The binder, a nanobody, covered a mostly helical surface of Clathrin heavy chain 1-like from flowering plants (Mesangiospermae), where nonpolar side chains lay among charged and polar ones. All structures and outcomes here were computed rather than measured, and real binding may differ.

Target sequence, possibly a single domain: MLLNVIDIFVLVILWPAQRNLIREATAFLLDVLKPNLPEHGFLQTKVLEINLVTFPNVADAILANGMFSHYDRPRIAQLCEKAGLYVRALQVMPC

Starting nanobody: QVQLQESGGGLVQPGGSLRLSCAASGTSDIIILMGWYRQAPGKERELVASITYFGSAYYAESVEGRFTISRDNVKNTLYLQMNSLKPEDTAMYYCRDFGSGSWGQGTQVTVSS

Computed backbone of the complex, before any changes:
Amino acid sequence: MLLNVIDIFVLVILWPAQRNLIREATAFLLDVLKPNLPEHGFLQTKVLEINLVTFPNVADAILANGMFSHYDRPRIAQLCEKAGLYVRALQVMPC
Amino acid sequence: QVQLQESGGGLVQPGGSLRLSCAASGTSDIIILMGWYRQAPGKERELVASITYFGSAYYAESVEGRFTISRDNVKNTLYLQMNSLKPEDTAMYYCRDFGSGSWGQGTQVTVSS
């Protein structure tokens, strides 16, 4: 039962070569991950990681809207700092 | 470069309705995430609603149940249906494409008797 999630994960892993594929994969993954389940945590982290590099404003909006709750907070806080999103980095940090 | 043009603002009585539109142009790429912000005089701009390309919507608590965000991906147009309007909804309303970070010029909504 690893159907749609694995297919989307493969698209995300291939990202460095194809900026447009990342846009399409992100659009699809945001809807797949809408339930915001604990088991989504790894894929939530990957979507945020890729977009903090490619589309930082999208990643910031995902965080600001509370769309994801199960991602790796220390990792994403570090990447927010690298992307210049300093206020967001503080908000994401584990207390 | 994504260009955003809002329309549909105006003056309305409390309890009334308005529908805002935001036409996006200047791109052939999908627009991953769009939203509406508002800014009342002397206040910070606040996120009102956002919607993903495939239609998942998110709302601020202050408008949930009264406002409905939607989009037409063929026309590349974002909508905000505002029902049961209150004086505190008075603000300049801005459309945003989160991918590009682009903003529209804003459309004024005024709710007063």

Numbering is sequential along each chain, not by an antibody scheme. Initially, the binder's CDR1 loop lay over target R23, E24, T26, V58 and A61. CDR2 reached from target A27 to K34 and across to N65 and M67, while CDR3 met A61.

## Candidate 1: S56N

S56N was predicted to bind better and became the incumbent. In CDR2, serine had hydrogen-bonded to target D31 and rested against K34; the longer asparagine bonded to K34 instead. Contacts shifted elsewhere too, with binder Y58 gaining target N65 and binder F98 gaining N57 and V58, so the benefit may not have been purely local.

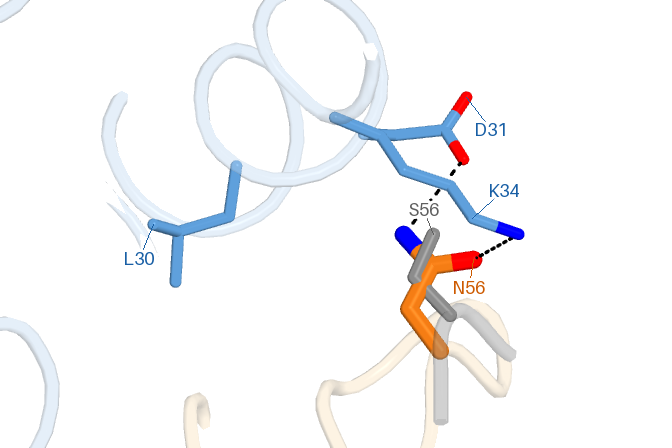
S56N, with the old side chain gray, the new one orange and target L30, D31 and K34 blue. These views use one predicted model apiece and draw its polar contacts as dashes; the description keeps to bonds found in a majority of the models.

## Candidate 2: I30P/L33I

With I30P/L33I, predicted affinity fell sharply. In CDR1, I30 had touched target R23 and E24, and L33 target M67. The variant could not be placed reliably; proline may have distorted the loop.

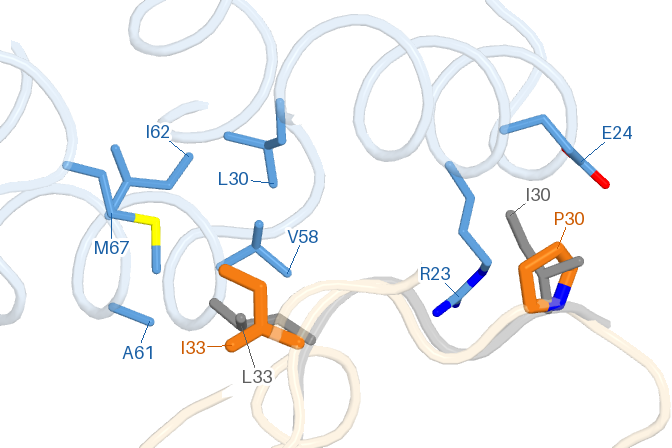
I30P/L33I near target R23, E24 and M67.

## Candidate 3: N56Y

N56Y was predicted to bind worse. Tyrosine still lay against target K34 but lost the hydrogen bond, suggesting that a ring was a poor substitute for the compact amide.

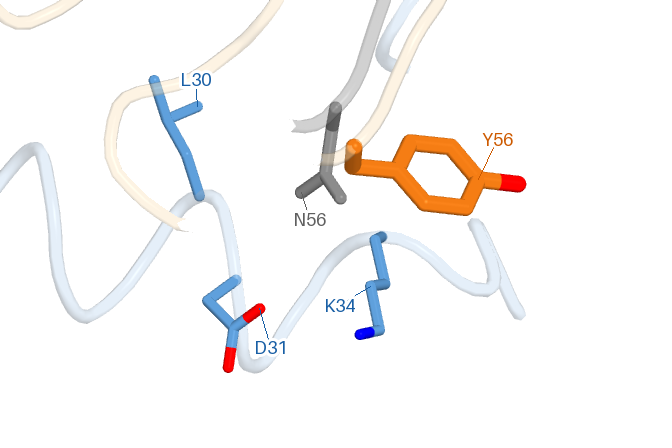
N56Y beside target D31 and K34.

## Candidate 4: Y58H/G101Y

Predicted affinity dropped steeply for Y58H/G101Y. Y58 in CDR2 had contacted target N65 and M67, while G101 in CDR3 had grazed N57. No dependable complex emerged to show which mutation was responsible.

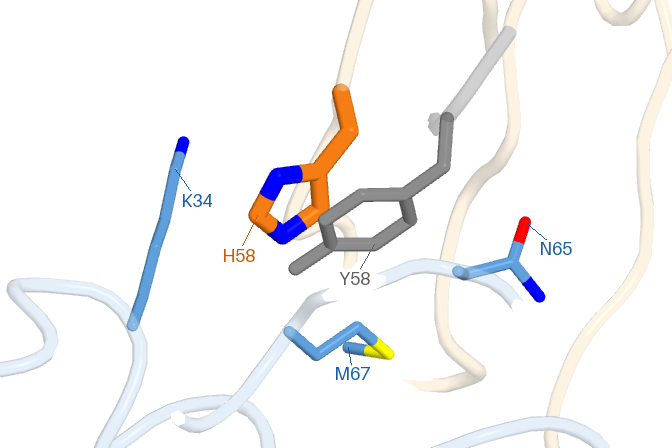
Y58H near target N65 and M67.

## Candidate 5: N56F

N56F lowered predicted affinity. Phenylalanine touched target K34 but could not hydrogen-bond to it, and binder F98 lost target N57. As with tyrosine, added nonpolar surface apparently did not compensate.

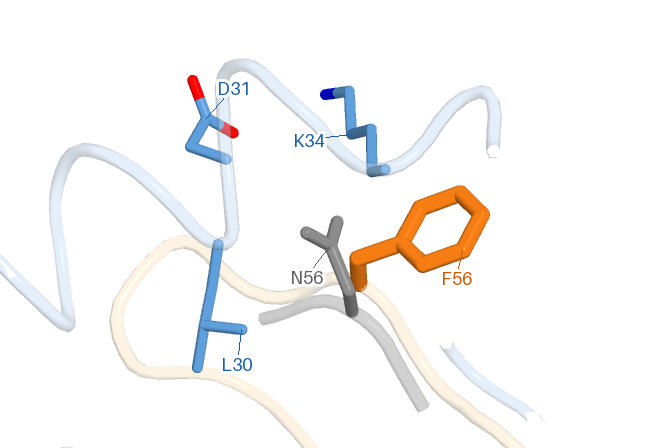
N56F beside target D31 and K34.

## Candidate 6: F54K/N56W

The CDR2 pair F54K/N56W was predicted to bind worse. Lysine kept the contact with target D31 but gave up A27. Tryptophan hydrogen-bonded to D31 in place of K34, and binder L33 left target M67. The lost nonpolar contacts may have contributed.

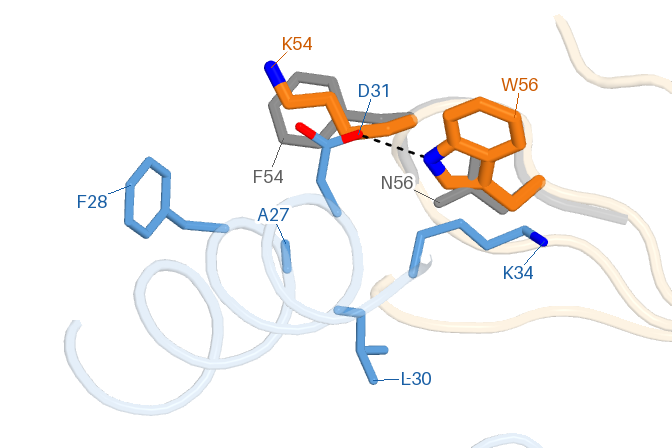
F54K/N56W near target A27, D31 and K34.

## Candidate 7: N56W

Alone, N56W was predicted to bind far worse. Tryptophan leaned on target K34 without a hydrogen bond, and binder L33 again lost target M67. F54K had thus apparently softened the damage, perhaps by letting the bulky indole bond to D31.

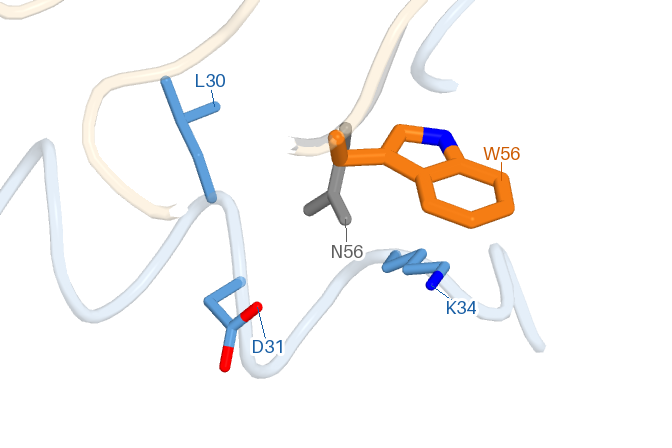
N56W beside target L30, D31 and K34.

## Candidate 8: Y53W/G99R

Y53W/G99R brought a large fall in predicted affinity. Y53 in CDR2 had covered target A27, and G99 in CDR3 had skimmed F55 and V58. Crowding or charge beside these nonpolar residues was a plausible cause, but the variant's placement was uncertain.

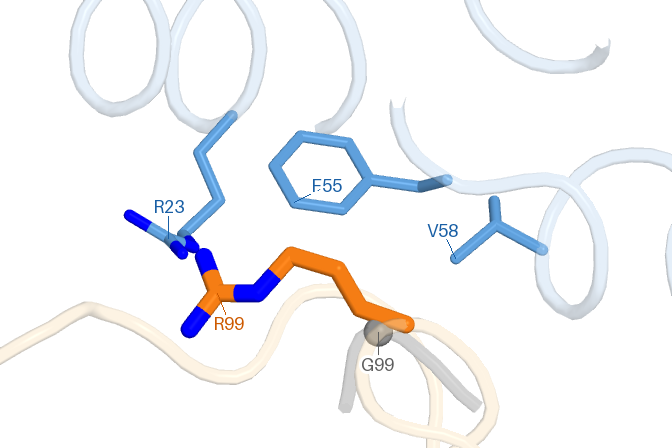
G99R laid onto the incumbent's pose, near target R23, F55 and V58.

## Candidate 9: I30V/L33Y

I30V/L33Y was predicted to bind much worse. It shortened the CDR1 side chain facing target R23 and E24 and enlarged the one facing M67. Without a trustworthy complex, the contacts offered no explanation.

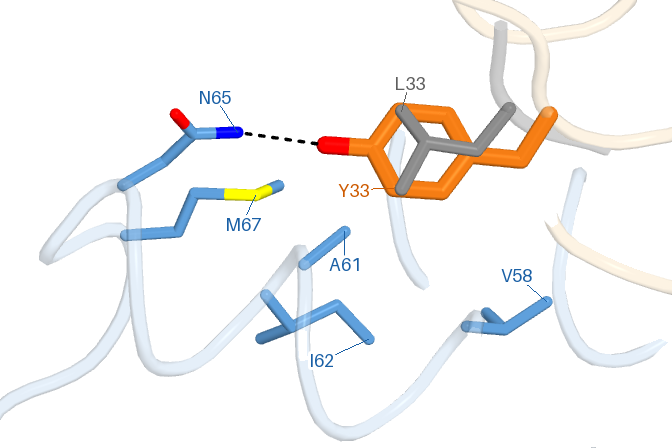
L33Y near target A61, N65 and M67.

## Candidate 10: I32L/R96L

Predicted affinity fell heavily with I32L/R96L. I32 in CDR1 had nestled among target R23, T26, F55 and V58, whereas R96 in CDR3 had only brushed N57. The binding geometry became uncertain; either altered branching or the lost charge could have mattered.

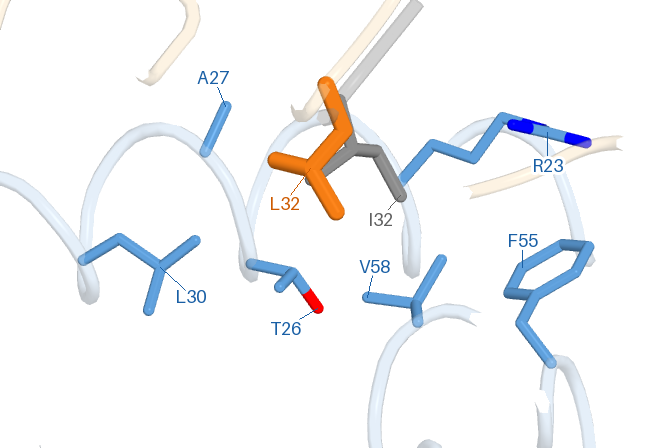
I32L among target R23, T26, F55 and V58.

## Candidate 11: Y58H/G99A

Y58H/G99A raised predicted affinity and was carried forward alongside S56N. Histidine hydrogen-bonded to target N65 and left M67, as did binder L33. Alanine's methyl group settled against target F55, which glycine had hardly reached. Either mutation could have helped, and histidine was evidently acceptable here, casting suspicion on G101Y in candidate 4.

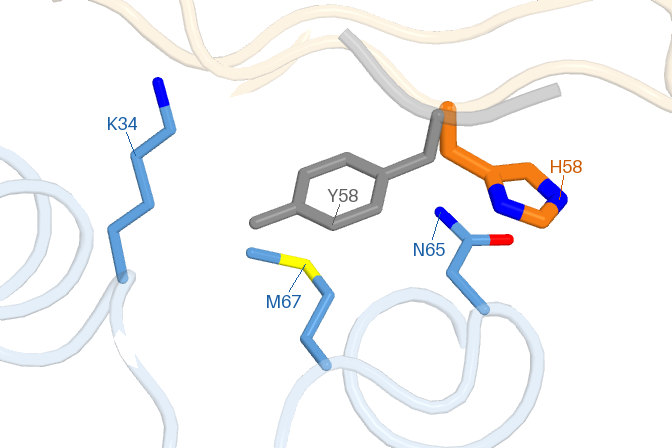
Y58H with target K34, N65 and M67.

## Candidate 12: Y53R

Y53R was predicted to bind far worse than the new incumbent. Arginine stayed against target A27 and formed a salt bridge with E24, but binder F54 lost A27. The charge pair seemingly could not replace aromatic cover over this small nonpolar residue.

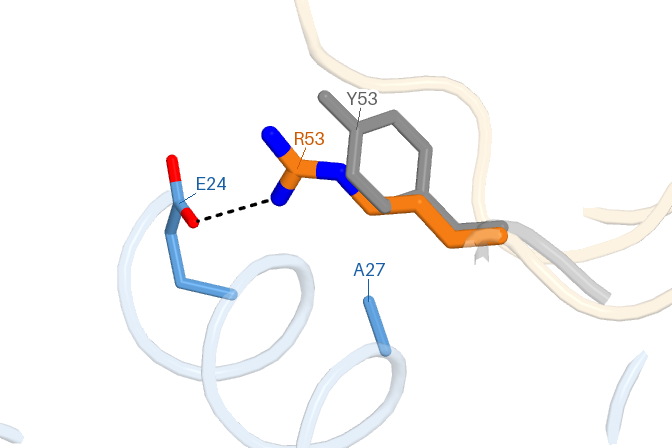
Y53R beside target E24 and A27.

## Candidate 13: D29F/G101D

Predicted affinity rose with D29F/G101D, which became the incumbent. In CDR1, phenylalanine gave up aspartate's salt bridge but stayed against target R23, and aromatic rings can pair well with arginine. Binder D101 remained marginal to target N57, while binder R96 gained contact with it. Neither mutation was tested alone.

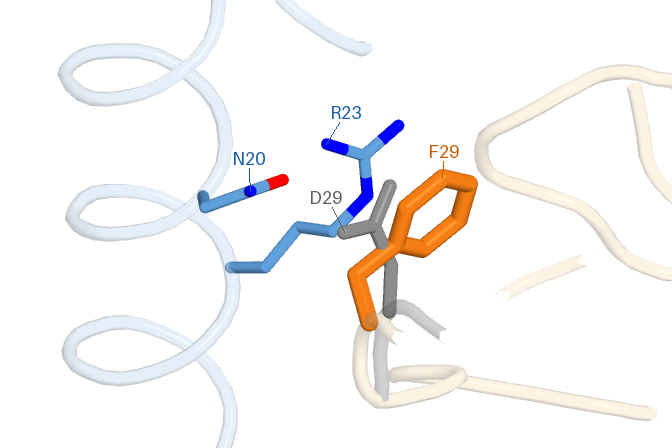
D29F near target N20 and R23.

## Candidate 14: I32N/Y53S

I32N/Y53S was predicted to bind much worse. No reliable arrangement was found. Polar replacements probably weakened the nonpolar contacts that binder I32 had made with target F55 and V58, and binder Y53 with A27.

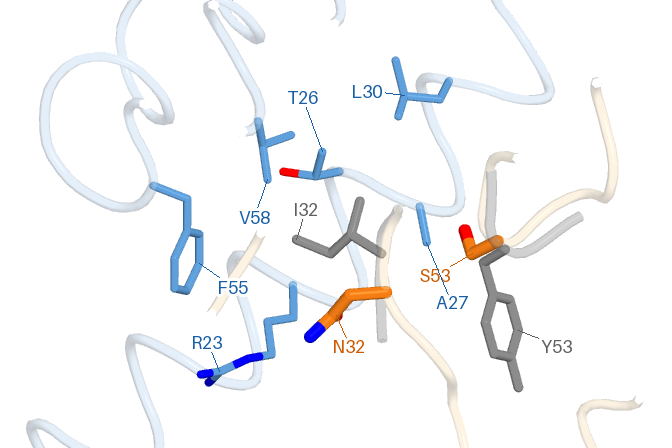
I32N/Y53S laid onto the incumbent's pose, near target A27, F55 and V58.

## Candidate 15: H58F/D101S

With H58F/D101S, predicted affinity fell a long way. Phenylalanine touched target M67 as well as N65, serine hydrogen-bonded to N57, and binder F29 and L33 gained contacts, although binder R96 lost N57. These changes, mostly gains, did not readily explain the fall.

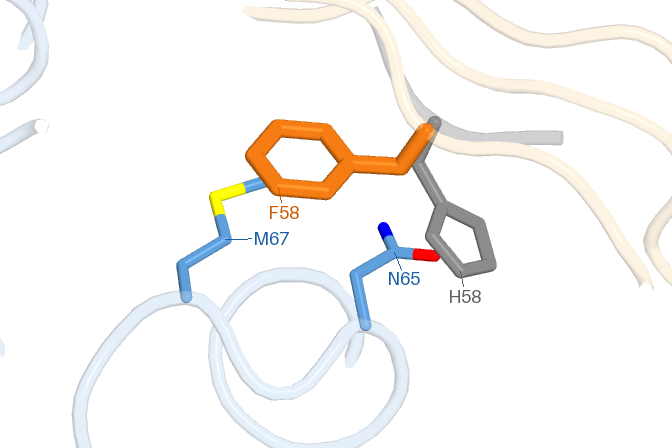
H58F beside target N65 and M67.

## Candidate 16: H58N/F98Y

H58N/F98Y left predicted affinity about level, so the incumbent stayed. Asparagine hydrogen-bonded to target N65, and tyrosine in CDR3 retained phenylalanine's contacts with N57, V58 and A61. Both seemed to preserve the relevant chemistry.

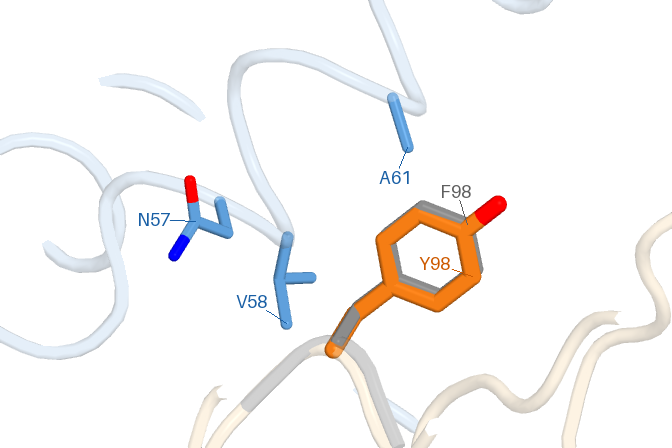
F98Y against target N57, V58 and A61.

## Candidate 17: L33I/F98Y

L33I/F98Y was predicted to bind about as well as the incumbent and was not kept. Leucine had only grazed target V58 and A61, whereas isoleucine reached L30, and binder T52 gained M67. Tyrosine again preserved the ring's contacts. This tolerance of L33I pointed toward I30P as the problem in candidate 2.

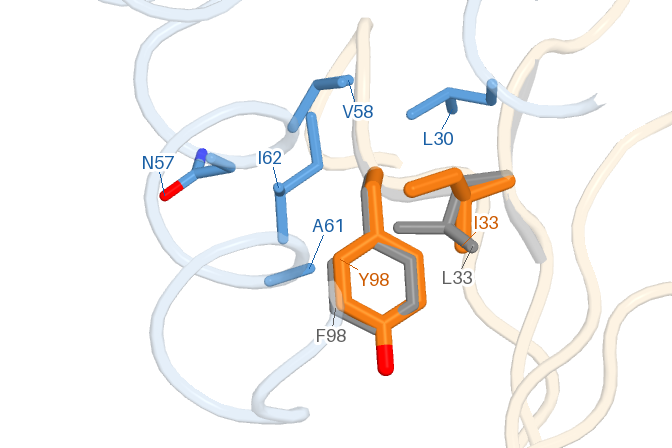
L33I/F98Y near target L30, N57, V58 and A61.

## Candidate 18: I30E/H58P

I30E/H58P sharply reduced predicted affinity, and the variant could not be positioned with confidence. Glutamate put a negative charge where isoleucine had met target R23 and E24, while proline removed the polar ring beside N65 and may have strained the backbone.

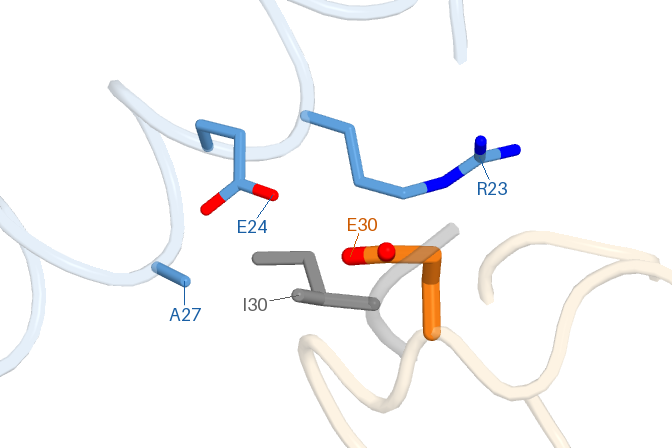
I30E near target R23, E24 and A27.

## The resulting design

Candidate 13 was best overall. It carried D29F/S56N/Y58H/G99A/G101D, had a confidently modelled interface and was predicted to bind far better than the start.

Final sequence: QVQLQESGGGLVQPGGSLRLSCAASGTSFIIILMGWYRQAPGKERELVASITYFGNAHYAESVEGRFTISRDNVKNTLYLQMNSLKPEDTAMYYCRDFASDSWGQGTQVTVSS

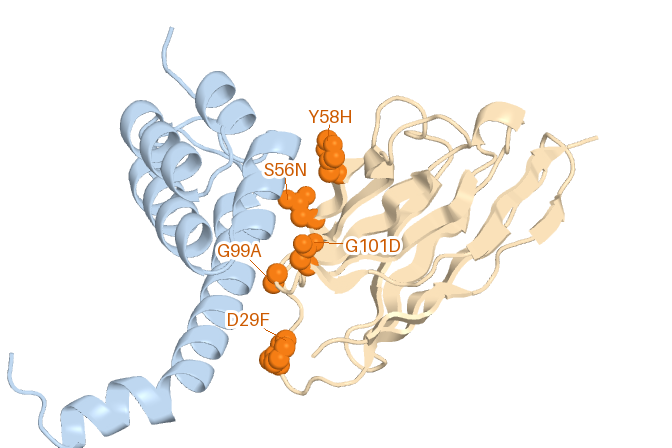
The final complex, with the target pale blue, the binder pale orange and the mutated side chains as orange spheres.

## What this target wanted

The predictions favored nonpolar cover, even beside charged residues: binder F29 and I30 on target R23, I32 against T26, F55 and V58, and Y53 and F54 over A27. In CDR3, they accepted phenylalanine or tyrosine at 98 against target N57, V58 and A61, with alanine at 99 beside F55. Much of this rested on paired mutations, leaving individual contributions uncertain.

Compact polar side chains were favored at binder 56, with asparagine beside target K34, and at 58, with histidine or asparagine beside N65. Neither kept its hydrogen bond in the final model, although binder S50 still bonded to N65.

The clearest things to avoid were aromatics at binder 56 and arginine at 53. Pairs that altered I30 or I32, introduced proline, or put large side chains at 99 or 101 also fared badly. An extra salt bridge or additional contacts did not guarantee higher predicted affinity.